# Recognition of a NIPSNAP domain by a helical minibinder

The surface covered by this 77-residue minibinder belongs to a NIPSNAP domain-containing protein from Mycobacteriales. It consists of a helix bearing aromatic, aliphatic and charged side chains, a neighbouring strand, and the end of the target chain. The binder meets it with its first and third helices.

Target sequence: MADQRIHIVDRVTTEPGRGRAFADAYLSDYVPQAVRTGMTLDRVLVSPPVWLEDDGNTVTAIWTVSGHEQWWQTAIARRFDAGFADFWDRVEPMVAQRSRSMAATAESVEDLCRV

Starting binder: MTDEEYDEASRKFLIKLVKEAKDHISDKEYKKLEKALKKNIEKWSRKKIISIGLLVQRIVEAGENLYEAVLKLMLKN

Computed backbone of the complex, before any changes:
């Protein structure tokens, strides 16, 4: 069976001393609404694995969707639901840098690239 | 979400993605995509909207030169 899973990776570098506060907000406010769109949360990682006072932490959230159509559906839900934009606005003072990327396992990439 | 609401949201999202592609292709290329989009978007099936959207996202996210593939798909009956 071809693996059609697409992984969505949020990577957030926080302002100094704000790692714990951001991670708590993400888990309490972002995660429940993202789950309601149909995304599966794999894990949320904190680097380094200690809360820093004088530097920022990197918080990485890894999500899974089950193919291009589910990805499209969740992208629409997130794009047009004010709750997601509201979350990012609220946490903006804690965020130095953020990015989102899409990934797949290397062995499934060719199948996923078919249109 | 109803099928009609989903389809309207899909059209709006595709329009936004094509506008974002402007930063990754020439003005001439963008104008051709915009024209094809405006002419045809109401006629496209859900599957076609998604197929076009996935290619446009690759332009936006990875900077891939997929203009010709996108235009060809937009103009295909």

All structures and effects on binding described here come from computational prediction, and none from laboratory measurement. Each variant is compared with the parent sequence, meaning the best design so far, and its mutations are carried forward only if it ranks higher.

## The third helix, the target's tail and its strand

The first variant has tryptophan in place of binder Ser51, which touches the target's last residue, Val115. The mutation is predicted to be tolerated, with no gain. The indole lies against target His68 and Cys113 instead, so it may simply trade one peripheral contact for others.

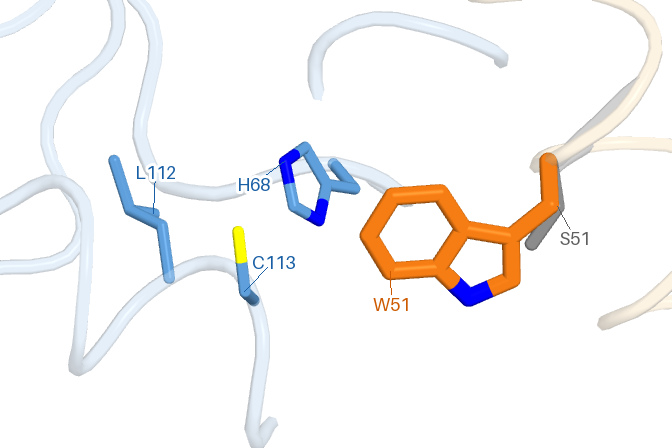
Tryptophan in place of Ser51 near target His68, Leu112 and Cys113, with the old side chain gray, the new one orange and target residues blue. These views use one predicted model apiece and draw its polar contacts as dashes; the text goes by what most predictions agree on, which may be fewer bonds.

Glutamine in place of Arg58 changes a binder residue that only grazes target Cys113. This variant ranks higher and becomes the parent sequence. Gln58 rests against target Ser101 and Met102 and hydrogen bonds to the Met102 backbone, suggesting that a shorter, neutral amide suits the strand. Elsewhere, binder Glu61 gains a salt bridge to target Arg79.

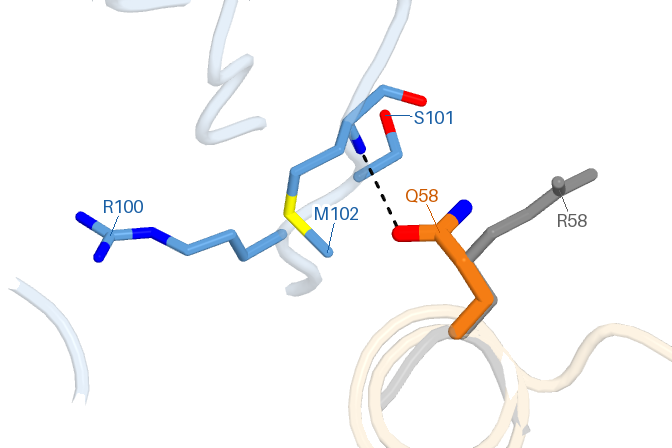
Glutamine in place of Arg58, beside target Arg100, Ser101 and Met102.

Binder Ala62 sits against target Ser101. With serine in its place, the design comes out behind in the prediction. Ser62 only skims the strand, perhaps because its hydroxyl finds no partner to compensate for shedding water.

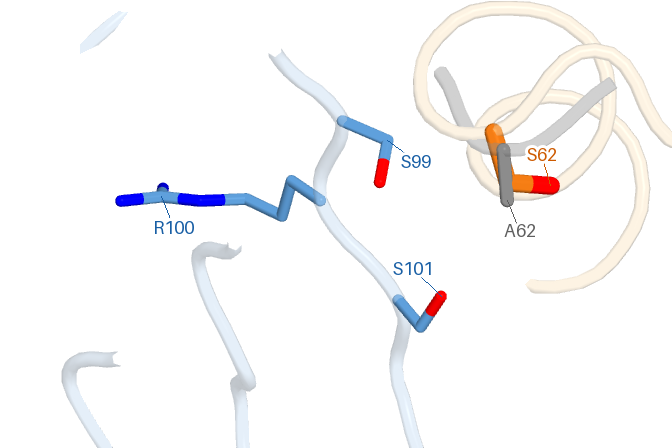
Serine in place of Ala62, with target Ser99, Arg100 and Ser101.

## Around the target's paired tryptophans

Valine in place of binder Leu14, which scarcely reaches target Trp72, ranks lower. Val14 makes fuller contact with that tryptophan, so the contacts do not explain the loss. Valine's weaker preference for helices may contribute.

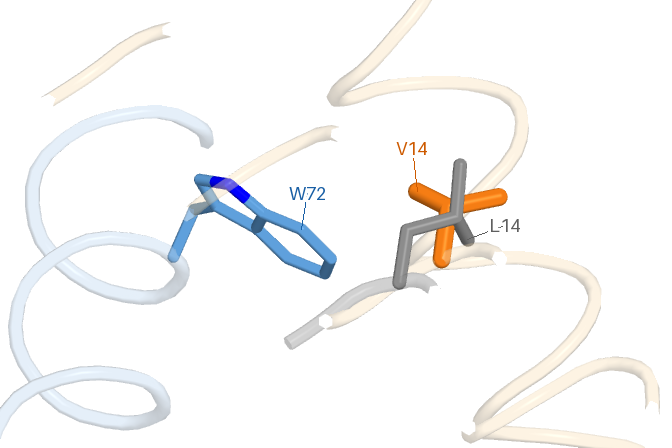
Valine in place of Leu14, next to target Trp72.

The next variant puts tyrosine in place of binder Gly53, which lightly touches target Trp71 and Trp72. It is predicted to be severely damaging, and the complex can no longer be modelled with confidence. The absence of a side chain probably lets the third helix approach the two indoles, leaving no room for another ring.

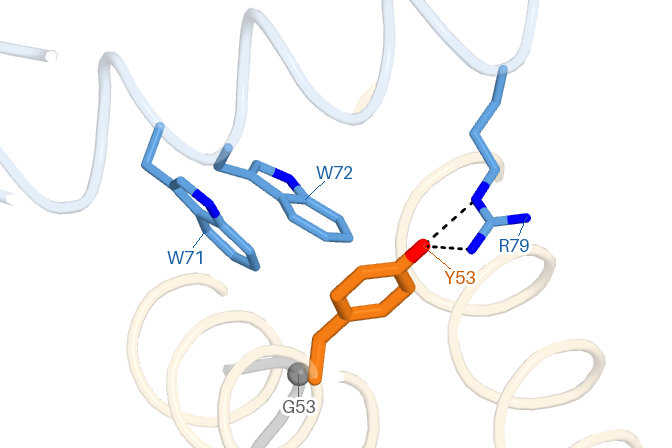
Tyrosine in place of Gly53, with target Trp71, Trp72 and Arg79.

Binder Leu54 leans on target Trp71, and valine in its place ranks lower. Val54 touches target His68 and Met102 as well as Trp71, but binder Ile50 loses its contact with Trp71. Branching close to the backbone may disturb the fit, even though more neighbours are touched.

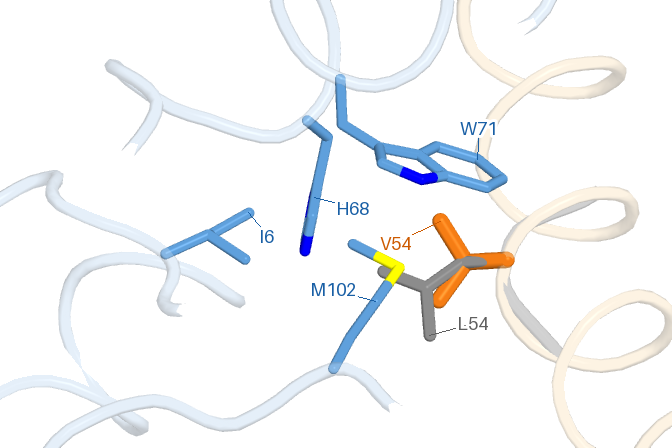
Valine in place of Leu54, among target Ile6, His68, Trp71 and Met102.

## Between the target's helix and strand

Lysine in place of binder Glu61 reverses the charge of a residue that forms a salt bridge with target Arg79 and a backbone hydrogen bond with target Arg100. The mutation is predicted to be damaging. The backbone bond survives, but the salt bridge disappears, and a positive charge is probably unwelcome near two arginines.

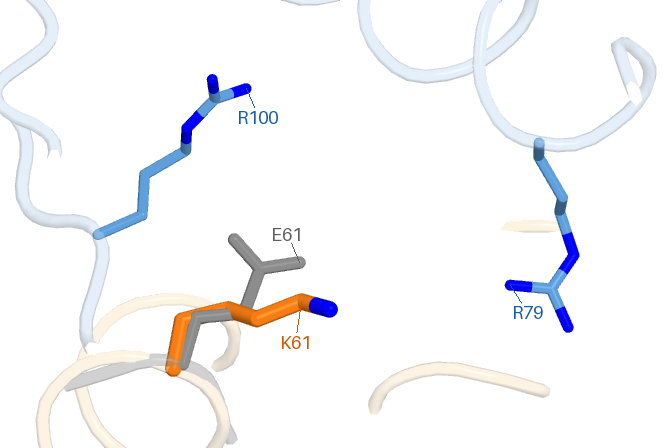
Lysine in place of Glu61, near target Arg79 and Arg100.

One variant combines phenylalanine in place of Ala9, glutamate in place of Lys47 and alanine in place of Leu54. In the parent sequence, Ala9 brushes target Ile76 and Phe80, Lys47 hydrogen bonds to the backbone of target Arg114 and Val115, and Leu54 contacts target Trp71. The combination comes out behind in the prediction. Phe9 engages Ile76 and Phe80, Ala54 still touches Trp71, and Glu47 loses the hydrogen bonds. Losses on the third helix may outweigh the new packing, but the effects cannot be separated.

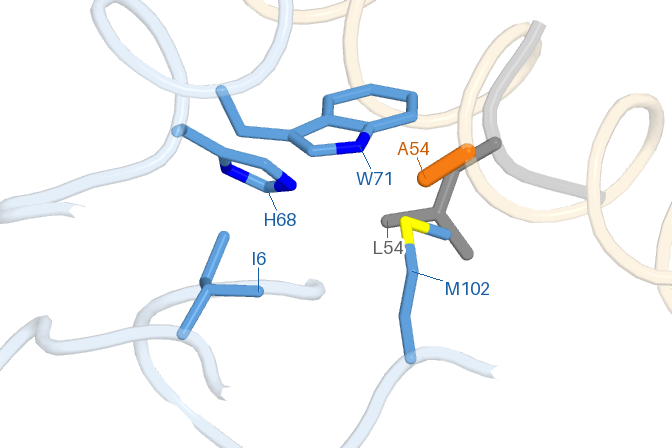
Alanine in place of Leu54, with target Ile6, His68, Trp71 and Met102.

Binder Gln57 lies against target Trp71 and Met102. Tyrosine in its place is predicted to be advantageous and is carried forward. Tyr57 keeps both partners and adds target Arg100, although a few contacts elsewhere lapse. A broad, rigid ring plausibly fills the space between helix and strand better than a flexible amide.

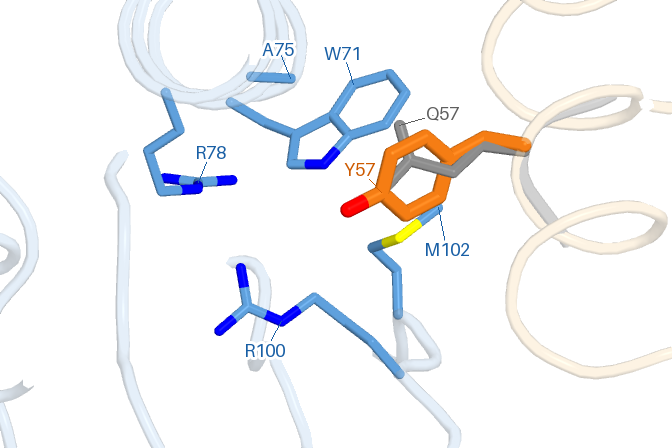
Tyrosine in place of Gln57, among target Trp71, Ala75, Arg78, Arg100 and Met102.

## The far end of the target helix

Glutamate in place of Lys16 reverses a binder charge that lies against target Arg79. The variant comes out ahead in the prediction and becomes the parent sequence. Glu16 forms a salt bridge with Arg79 and touches target Phe80. Replacing like charges with an attracting pair is the likely benefit.

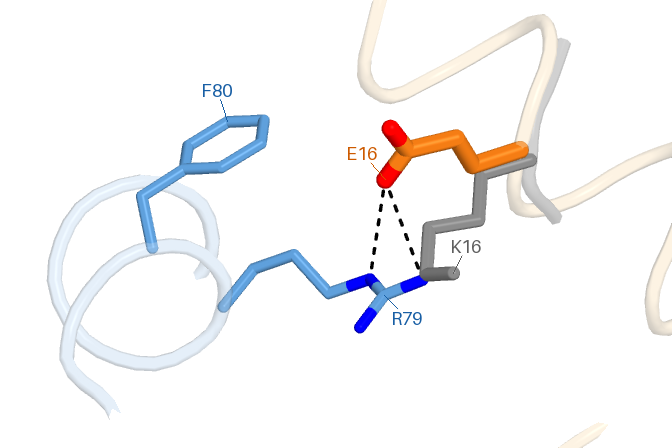
Glutamate in place of Lys16, beside target Arg79 and Phe80.

Leucine in place of binder Ala9 enlarges a residue that hardly reaches target Ile76 and Phe80. It ranks higher and is kept. Leu9 settles against both, probably burying hydrophobic surface that alanine leaves exposed, although binder Ile49 loses contact with target Trp72. Enlarging this position can therefore help, a possibility obscured in the earlier combination.

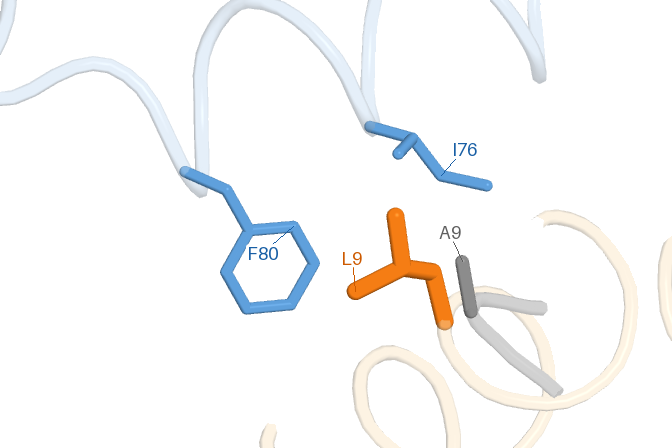
Leucine in place of Ala9, with target Ile76 and Phe80.

Aspartate in place of binder Glu61 shortens a residue that now contacts target Arg100 but no longer bridges to Arg79. The design ranks lower. Asp61 retains both the packing and the backbone hydrogen bond with Arg100, so the contacts offer no explanation. Aspartate is a poorer helix former, and negative charge alone appears insufficient here.

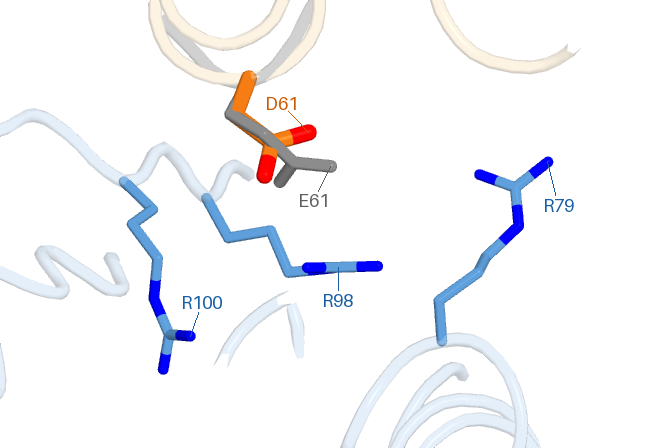
Aspartate in place of Glu61, near target Arg79, Arg98 and Arg100.

## Along the edge of the third helix

Binder Ser51 has no consistent target partner in the current parent sequence. Leucine in its place leaves the ranking essentially unchanged and is not retained. Leu51 reaches target His68 while binder Leu54 loses it, an exchange that may cancel out.

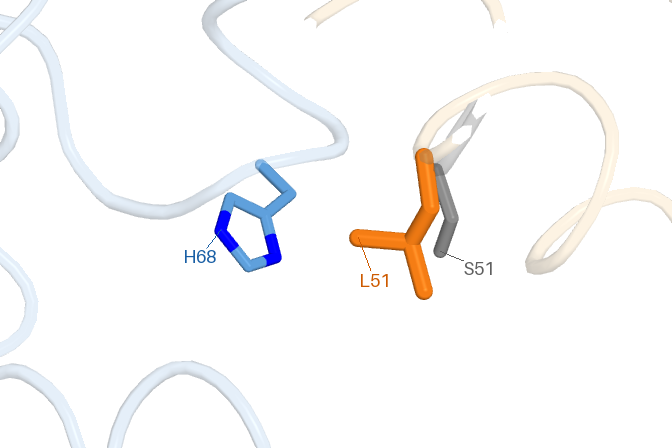
Leucine in place of Ser51, next to target His68.

The next variant joins arginine in place of Lys48, leucine in place of Ser51 and serine in place of Ala62. Of these binder residues, only Ala62 steadily engages the target, touching Ser101 and sharing a backbone hydrogen bond with Arg100. Together the mutations rank higher, and all three enter the parent sequence.

Arg48 makes no lasting contact, Leu51 touches target His68, and Ser62 merely brushes target Ser99 and Arg100. These contacts do not account for the gain. Leu51 alone is neutral, Ser62 alone is unfavorable in an earlier parent sequence, and Arg48 is never tested alone, so no single mutation can take the credit.

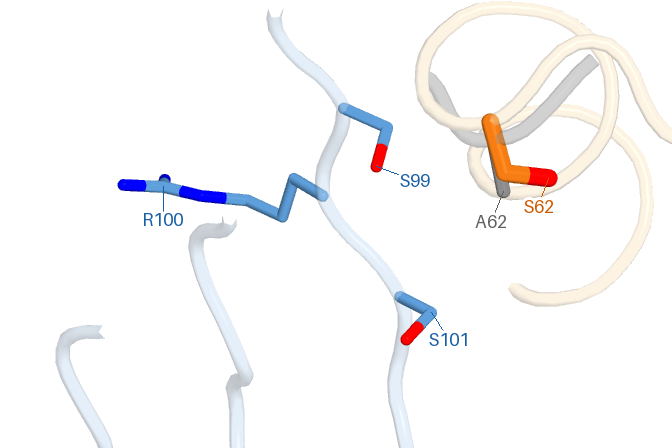
Serine in place of Ala62, beside target Ser99, Arg100 and Ser101.

## The face of the first helix

Binder Phe13 spans target Trp72, Ala75, Ile76, Arg79 and Phe80. Tyrosine in its place is predicted to be tolerated, and phenylalanine stays. Tyr13 covers the same residues, suggesting that the ring does the work and the hydroxyl adds little. Nearby, binder Glu20 loses its salt bridge to target Arg79.

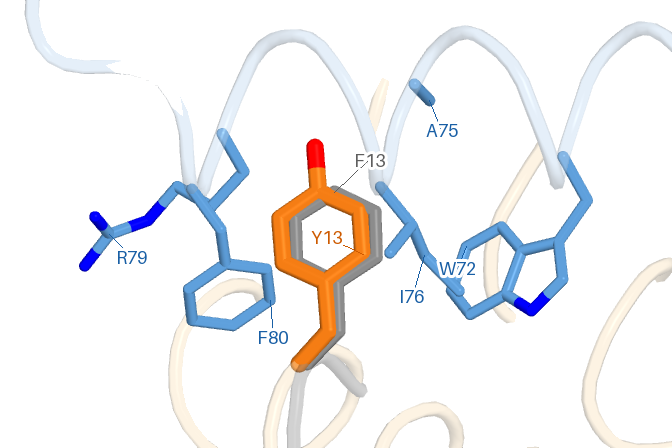
Tyrosine in place of Phe13, with target Trp72, Ala75, Ile76, Arg79 and Phe80.

Arginine in place of binder Glu20, a salt-bridge partner of target Arg79, ranks about level with the parent sequence and is not adopted. Arg20 puts like charges close together at no evident cost. Solvent may screen this pair, and binder Glu16 remains available to Arg79.

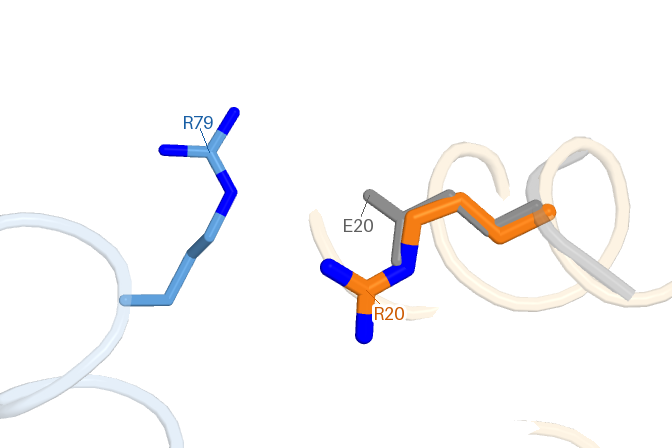
Arginine in place of Glu20, near target Arg79.

## The near end of the target helix

With phenylalanine in place of binder Leu51, which touches target His68, the prediction hardly moves, and leucine remains. Phe51 keeps His68 and adds target Val115. As with tryptophan, the position seems open enough to accept bulk without rewarding it.

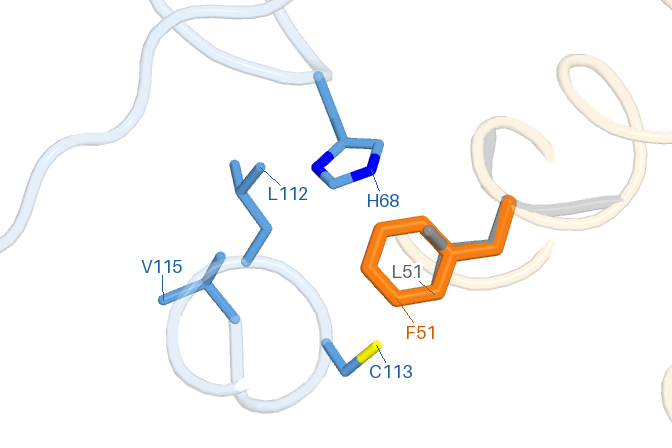
Phenylalanine in place of Leu51, among target His68, Leu112, Cys113 and Val115.

Another variant carries leucine in place of Ile50, threonine in place of Leu54 and phenylalanine in place of Tyr57. Binder Ile50 contacts target His68, Glu69 and Trp72, Leu54 contacts target Trp71, and Tyr57 spans target Trp71, Arg100 and Met102. This design comes out far behind in the prediction.

Leu50 keeps the same partners, Thr54 gives up Trp71 for Met102 and a hydrogen bond to His68, and Phe57 loses Arg100. On the first helix, Leu9 parts from target Ile76 and Glu16 loses its salt bridge. A small polar residue amid hydrophobic packing may unsettle the whole interface, though any of the three mutations could contribute.

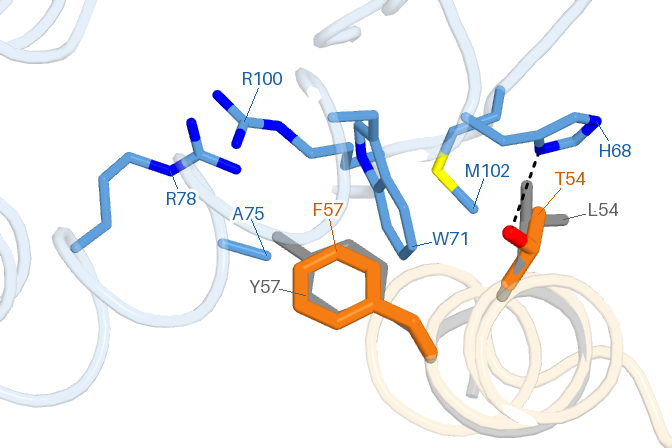
Phenylalanine in place of Tyr57 and threonine in place of Leu54, with target residues including His68, Trp71, Arg100 and Met102.

## A loop of the binder

Valine in place of Ile25 trims a binder loop residue with no regular target contact. The mutation is predicted to be tolerated and is not carried forward. Val25 also stays clear of the target, which probably explains the indifference.

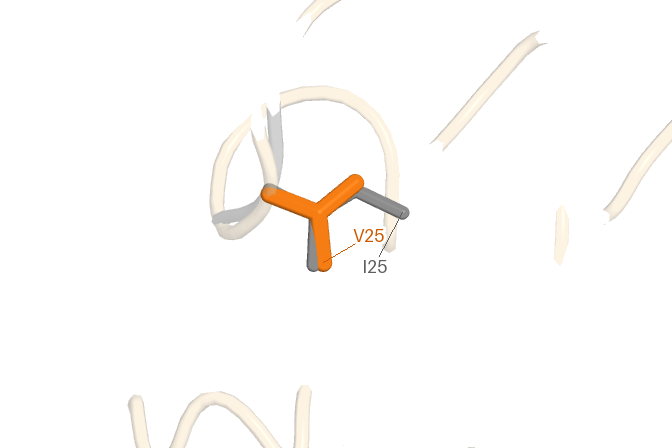
Valine in place of Ile25, with no target residue near enough to be drawn.

## The interface as a whole

The best design overall is the variant that introduces Arg48, Leu51 and Ser62, having inherited Leu9, Glu16, Tyr57 and Gln58. It ranks far higher than the starting binder, and its interface is predicted with confidence.

Final binder: MTDEEYDELSRKFLIELVKEAKDHISDKEYKKLEKALKKNIEKWSRKRIILIGLLVYQIVESGENLYEAVLKLMLKN

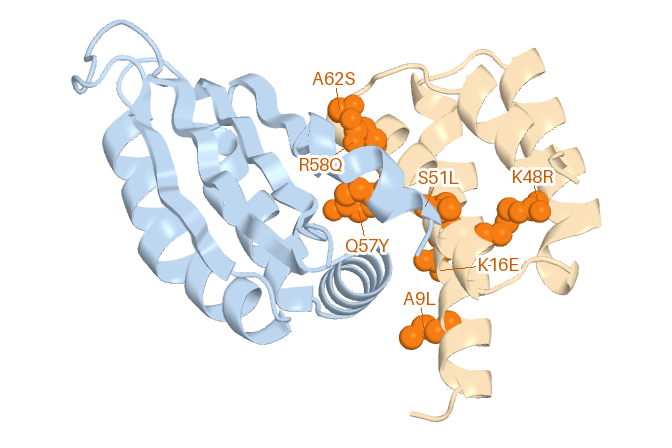
The final complex, with the target pale blue, the binder pale orange and side chains that differ from the start as orange spheres.

On the binder's first helix, the predictions favor hydrophobic cover for target Trp72, Ile76 and Phe80, with leucine at position 9 and an aromatic ring at 13. Binder Tyr6, Ser10 and Leu17 also line this face, though they are never varied. An acid at 16 suits target Arg79, whereas the charge at 20 matters little.

On the third helix, they favor glycine at 53 beside the target's tryptophans, leucine at 54 against Trp71, tyrosine at 57 between helix and strand, glutamine at 58 for the Met102 backbone, and glutamate at 61 beside Arg100. Position 51 accepts side chains of many sizes, while serine at 62 is favored only in combination. The predictions argue against bulk at 53, valine at 14 or 54, and lysine or aspartate at 61.